The target was the pyocin activator protein PrtN from Pseudomonadota.

Target sequence: MPRPARPASPAPDTPPSTTVTALLAQHGAAVVPLEAVRESLFAHLSRDVFKRRLLAGDFPLPVLRADDSQKAALGVHIDDLAAFIDARRAEAQKELAQIMR

Starting minibinder sequence: DDELVSEDEFEEIYEEMKKTIRSLMKRLEKKFKKGGDEEDEEKYNEIAFKFMFQLLDLKEQAKKGLTKKELERYIKYFNKIVEKAEELLKS

The two are predicted to dock like this:
Amino acid sequence: MPRPARPASPAPDTPPSTTVTALLAQHGAAVVPLEAVRESLFAHLSRDVFKRRLLAGDFPLPVLRADDSQKAALGVHIDDLAAFIDARRAEAQKELAQIMR
Amino acid sequence: DDELVSEDEFEEIYEEMKKTIRSLMKRLEKKFKKGGDEEDEEKYNEIAFKFMFQLLDLKEQAKKGLTKKELERYIKYFNKIVEKAEELLKS
Repeated sequence: MPRPARPASPAPDTPPSTTVTALLAQHGAAVVPLEAVRESLFAHLSRDVFKRRLLAGDFPLPVLRADDSQKAALGVHIDDLAAFIDARRAEAQKELAQIMR
Repeated sequence: DDELVSEDEFEEIYEEMKKTIRSLMKRLEKKFKKGGDEEDEEKYNEIAFKFMFQLLDLKEQAKKGLTKKELERYIKYFNKIVEKAEELLKS
């Protein structure tokens, strides 16, 4: 039985953030495969560790299936990824500023 | 291999990581941000983000309990970023 695996639509009245625009240019899709997310942001984690932590809810990144196949690639919606990146960059900038003083 | 890193051992390593980041980022700042070139500033920011993102994750993981094997993995990746930073400083 097929299961729908649709990415969440962005709000129509909200302009895309700079991060969303960059991610769309980089990936060409609204749902980014898990391995691409890992390589980009979590390269310090193995594939198994990253997947376990992600599915356990360690990161605010809901996991989606690309389609209703049991073999469908898992991914993260670009809006959720962009929000996570922006929050993490803000925290990183604060901590780096403290380190650099 | 469930041996946990002690709080004192973690703090010592974490402080050494911060000192390394400071030293490298000061040198990268001098080489890449003083010229005002946007492409060069992006090289600085890429290294900064790679360091800080993994450092923040390490700190979060340490609060939950960090095994020595896990710490070794974080250190190995940290050293890869150091190598990339040093390559940029040499070019």

All structures and binding outcomes described here were predicted by computer, and none was measured.

The first mutant, K26P with D57H, was predicted to bind far worse than the starting design, which served as the reference until a mutant surpassed it. In binder helix 1, Pro26 lost lysine's hydrogen bond to the backbone of target Met100. In helix 2, His57 lay against target Phe42, His44 and Phe59 but lacked aspartate's hydrogen bond to His44 and salt bridge with Arg53. Either these losses or helix strain from proline could have been responsible.

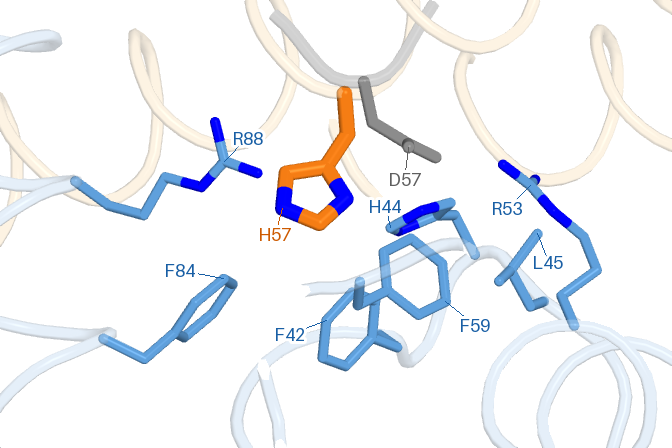
D57H near target Phe42, His44, Arg53 and Phe59, with the old side chain gray, the new one orange and target residues blue. In every panel, a dashed line is a polar contact in that particular model; the text goes by what most predictions agree on, which may be fewer bonds.

With F53K in helix 2, predicted binding was weaker. Binder Phe53 had rested on target Leu41 and Arg88, whereas lysine kept only Leu41, adding a hydrogen bond to its backbone. Binder Asp57 also lost its polar bonds to target His44 and Arg53. An aromatic ring probably suited this partly hydrophobic patch better than a charge.

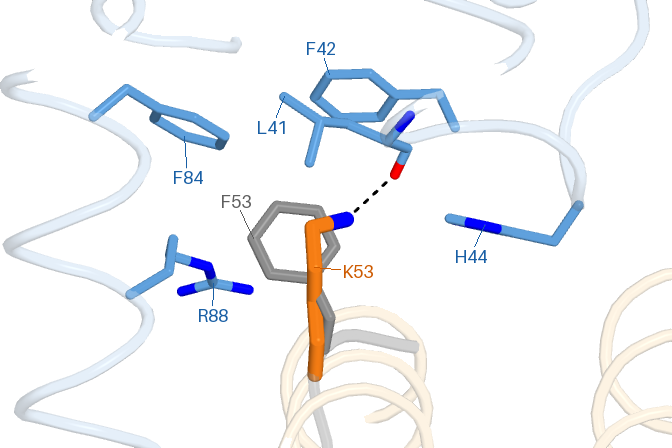
F53K beside target Leu41, Phe42, Phe84 and Arg88.

D57E came out behind in the prediction. Glutamate still touched target His44, but no longer hydrogen-bonded to it, and paired with target Arg88 instead of Arg53. Because the charge was unchanged, the shorter reach of aspartate appeared to matter.

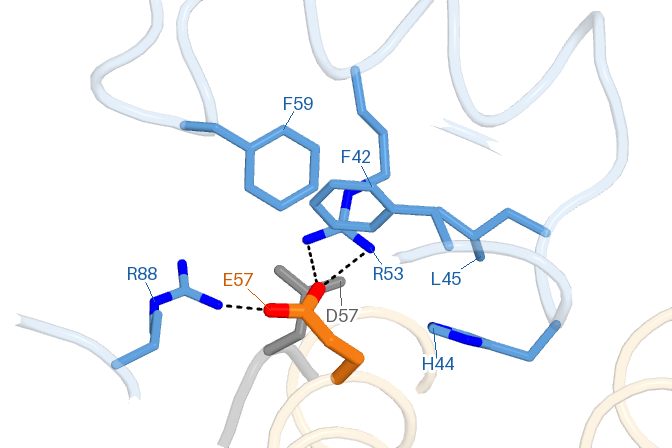
D57E among target His44, Arg53 and Arg88.

The combination of D57M and E60H was predicted to bind worse. Binder Met57 exchanged the bonds to target His44 and Arg53 for contact with Phe59. Binder His60 gave up a salt bridge with target Arg88, removed a like charge near Glu91 and hydrogen-bonded to the Asp58 backbone. Losing acidic partners for the target's arginines plausibly outweighed the gains, although the replacements were not tested separately.

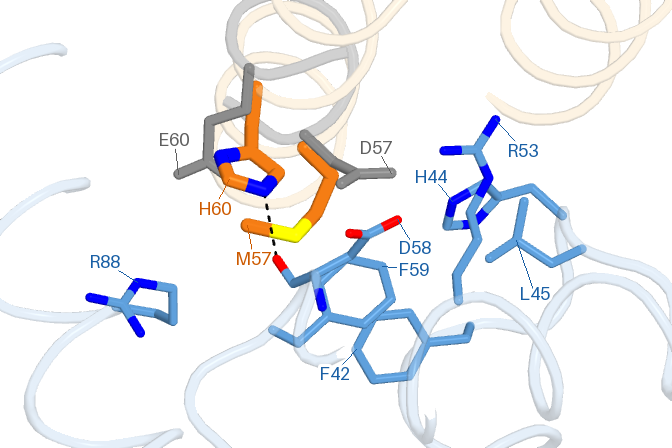
D57M and E60H with target His44, Arg53, Asp58, Phe59 and Arg88.

M52V weakened predicted binding. From helix 2, binder Met52 had spanned Ala92, Glu95, Leu96 and Ile99 along a target helix. Valine fell short of Ile99, and although binder Ile21 now touched that residue, methionine's long, flexible chain seemed the better fit.

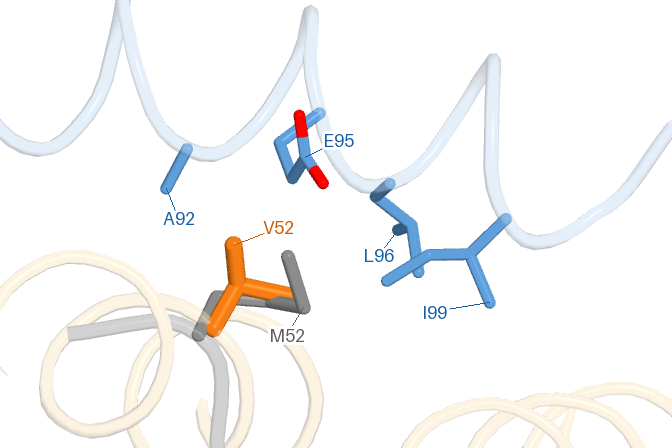
M52V against target Ala92, Glu95, Leu96 and Ile99.

Y77R, in helix 3, came out far behind in the prediction. Arginine touched target Ala43 and His44 just as tyrosine had, so the contacts did not readily explain the drop. Loss of an aromatic surface beside the histidine was one possible cause.

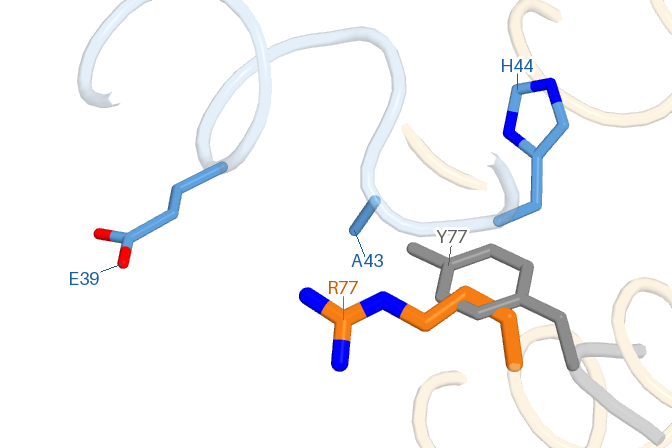
Y77R near target Glu39, Ala43 and His44.

The mutant carrying E41A and L56I, both in helix 2, was predicted to bind better and became the reference. Binder position 41 had no stable contact with the target before or after, and Ile56 met target Arg88, Glu91 and Ala92 as leucine had. The contacts left the gain unexplained, and both replacements were carried forward without either being individually credited.

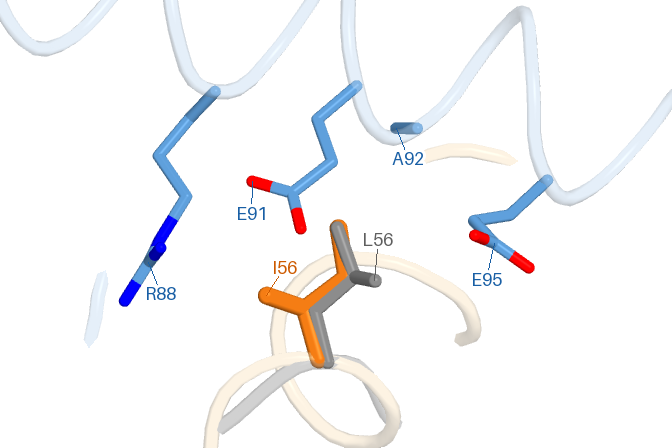
L56I against target Arg88, Glu91, Ala92 and Glu95.

Predicted binding was weaker for Q54H than for the new reference. Glutamine and histidine both leaned on target His44 from helix 2. Neighbouring binder Phe53 shifted from target Arg89 and Ala92 toward Phe42 and Phe84, but no contact clearly accounted for the loss.

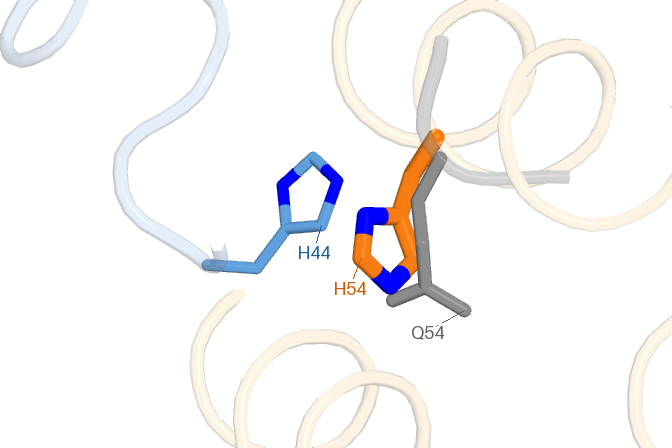
Q54H beside target His44.

K18M left predicted binding essentially unchanged and was not kept. Both side chains reached target Ile99 from helix 1, suggesting that this contact relied on lysine's hydrocarbon stem more than its charge. A new salt bridge between binder Lys59 and target Glu95 brought no evident benefit.

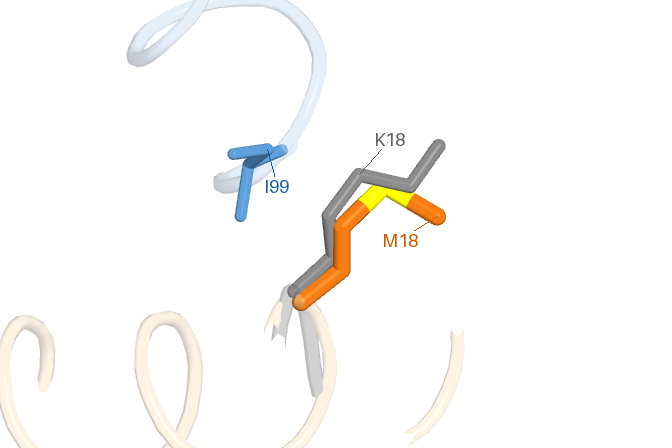
K18M beside target Ile99.

Together, M52A and F53E were predicted to bind far worse. Binder Ala52 retained target Ala92 but lost Glu95, Leu96 and Ile99. Binder Glu53 formed a salt bridge with target Arg88 while giving up Leu41, Arg89 and Ala92. The ion pair apparently could not make up for the combined loss of hydrophobic packing.

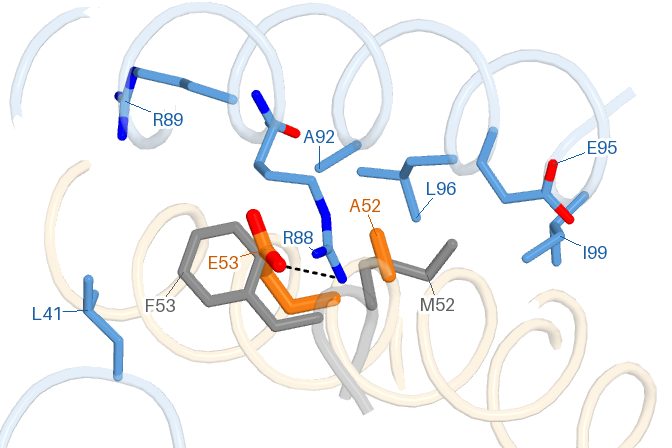
M52A and F53E with target Leu41, Arg88, Ala92, Leu96 and Ile99.

Y74N, in helix 3, came out ahead in the prediction and joined E41A and L56I in the reference. Asparagine kept contact with target His44 but dropped tyrosine's hydrogen bond to target Arg53, which therefore looked dispensable. Binder Phe53 gained target Phe42 and His44, while binder Phe49 moved from target Ala92 and Gln93 to Arg88. The smaller residue may have let the binder settle against the His44 loop.

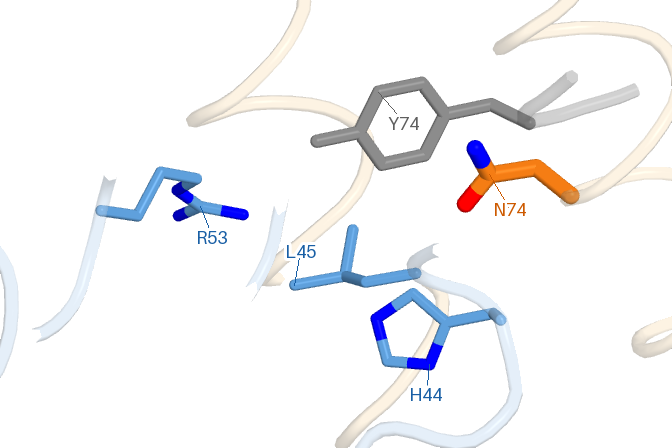
Y74N near target His44, Leu45 and Arg53.

Q54L was about level with this reference in the prediction and was set aside. Leucine preserved glutamine's contact with target His44, although binder Phe53 withdrew from target Phe42 and His44. Position 54 thus seemed not to require an amide, and perhaps accommodated leucine more easily than a rigid histidine ring.

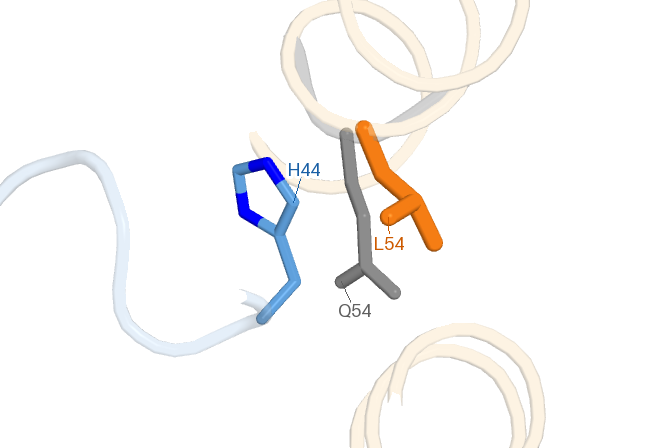
Q54L next to target His44.

With Y77L, predicted binding was much weaker. Leucine still met target His44 but no longer reached Ala43, and binder Phe53 lost target Leu41 and His44. Taken with Y77R, this suggested that neither length nor hydrophobicity alone could stand in for tyrosine's broad ring.

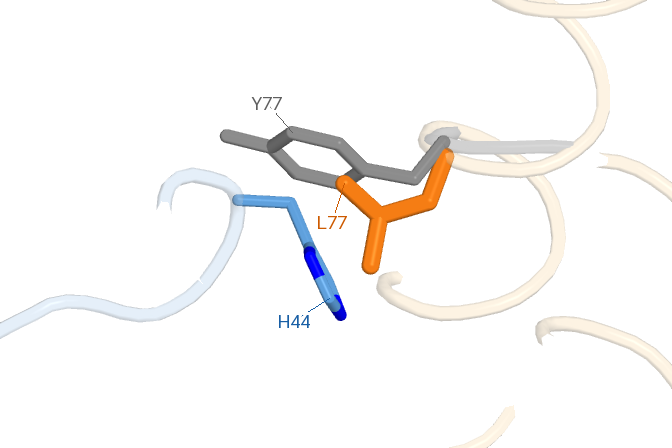
Y77L beside target His44, with the old binder superimposed on the new pose.

The mutant pairing D57S with K64N fell far behind in the prediction. Binder Ser57 kept the hydrogen bond to target His44 but lost the salt bridge with Arg53. Further along helix 2, Asn64 hydrogen-bonded to target Asp58 where lysine had formed a salt bridge. Neutral groups appeared to be poor substitutes for these charge pairs, though each replacement's share was unknown.

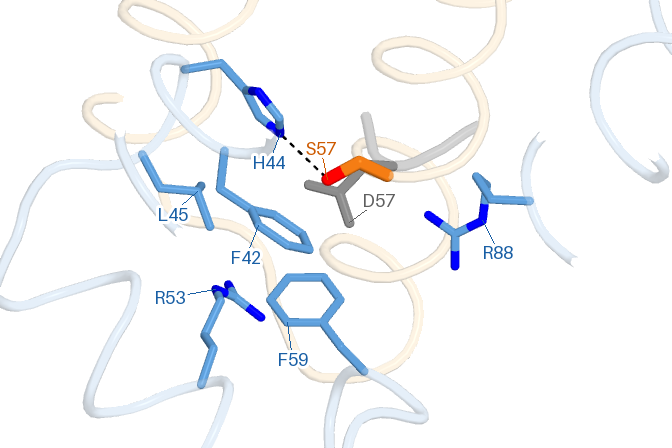
D57S among target Phe42, His44, Arg53 and Phe59.

M25Y, in helix 1, was predicted to bind worse. Tyrosine kept methionine's contact with target Met100 and added Leu96, while binder Lys26 lost its hydrogen bond to the Met100 backbone and binder Phe53 left target Phe42. The bulkier ring may have shifted the surrounding interface.

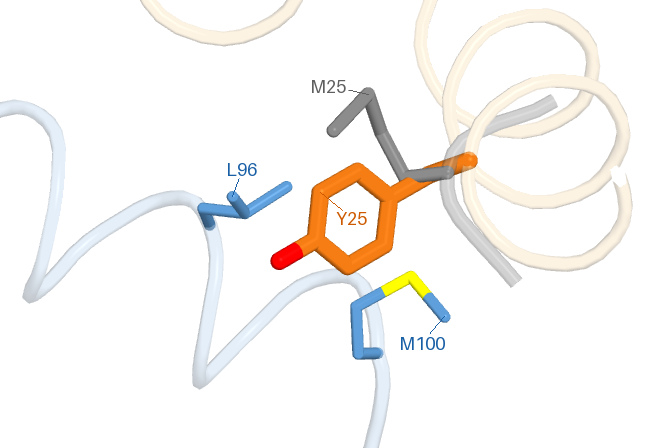
M25Y against target Leu96 and Met100.

For M52Y with R73T, predicted binding was far weaker. Binder Met52 had covered the target helix from Ala92 to Ile99. Binder Arg73, in helix 3, had hydrogen-bonded to the backbone of target Ala43 and lain along His44, Leu45 and Ser46. The mutant could not be placed reliably on the target, so its contacts offered no explanation.

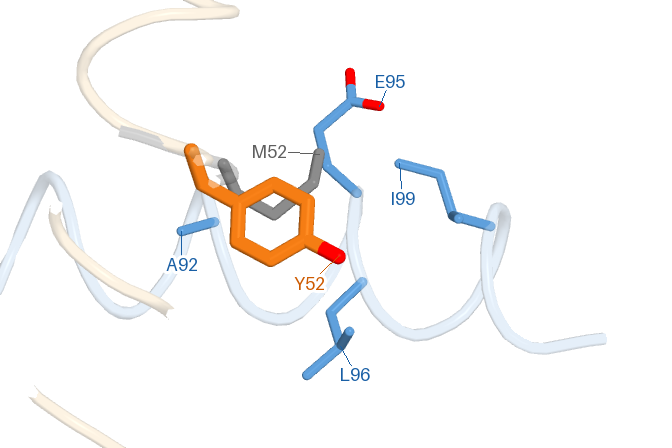
M52Y with target Ala92, Glu95, Leu96 and Ile99.

F49V combined with D57H came out far behind in the prediction. In helix 2, binder Phe49 had rested against target Arg88 and Arg89, whereas valine made no lasting contact. Binder His57 hydrogen-bonded to the backbone of target Leu41 but again lacked aspartate's bonds to His44 and Arg53. Both losses plausibly contributed.

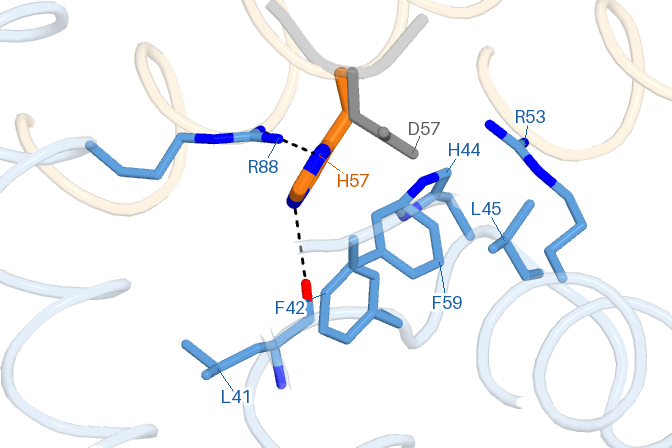
D57H near target Leu41, Phe42, His44 and Arg53.

The reversion I56L made little difference to predicted binding, and Ile56 stayed. Leucine kept target Glu91 and Glu95 while losing Ala92. This hinted that E41A had contributed to the earlier gain, although the intervening Y74N prevented a clean comparison.

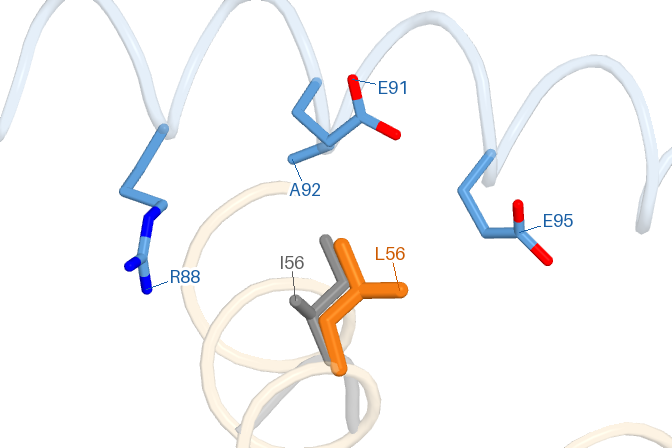
I56L against target Arg88, Glu91, Ala92 and Glu95.

K26W was predicted to bind about as well as the reference and was not adopted. Lysine had lain against target Met100 and hydrogen-bonded to its backbone, whereas tryptophan only grazed it. That bond therefore seemed to add little, and was unlikely by itself to explain the losses in mutants carrying K26P or M25Y.

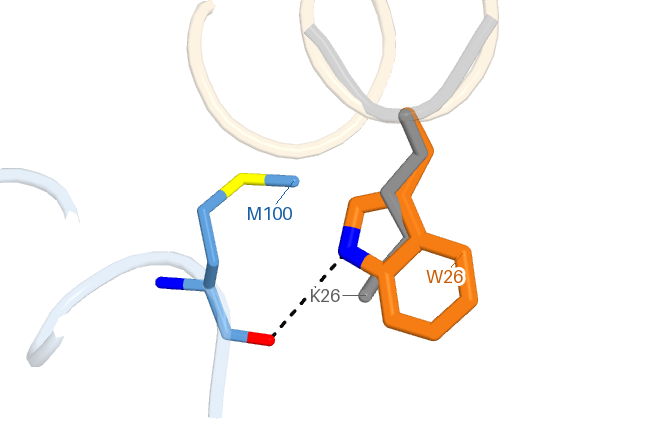
K26W beside target Met100.

The best design carried E41A, L56I and Y74N. It was predicted to bind far better than the starting design, with a confidently modelled interface.

Final sequence: DDELVSEDEFEEIYEEMKKTIRSLMKRLEKKFKKGGDEEDAEKYNEIAFKFMFQLIDLKEQAKKGLTKKELERNIKYFNKIVEKAEELLKS

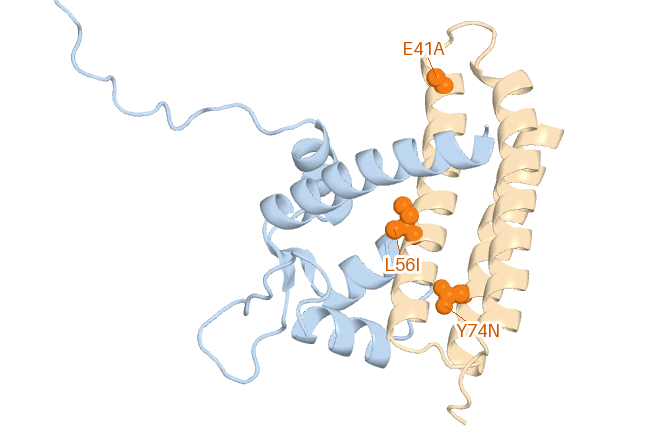
The final complex, with the target pale blue, the binder pale orange and the side chains from E41A, L56I and Y74N as orange spheres.

Overall, the predictions favored a binder whose helix 2 combined hydrophobic packing with a precisely placed charge. This meant a long, flexible Met52 along target Ala92 to Ile99, an aromatic Phe53 among target Leu41, Phe42, Phe84 and Arg88, and a short, acidic Asp57 engaging target His44 and Arg53. In helix 3, they favored Tyr77 against target Ala43 and His44, with asparagine preferred to tyrosine at position 74. Binder Phe49, Glu60, Lys64 and Arg73 appeared worth keeping, though each was changed only alongside another residue, and Ala41 with Ile56 was favored as a pair.

Binder positions 18 and 26 tolerated methionine and tryptophan respectively, and positions 54 and 56 accepted leucine. The predictions argued against shortening Met52, placing a charge at 53, lengthening or neutralizing Asp57, removing the ring at 77, or introducing tyrosine at 25 or histidine at 54.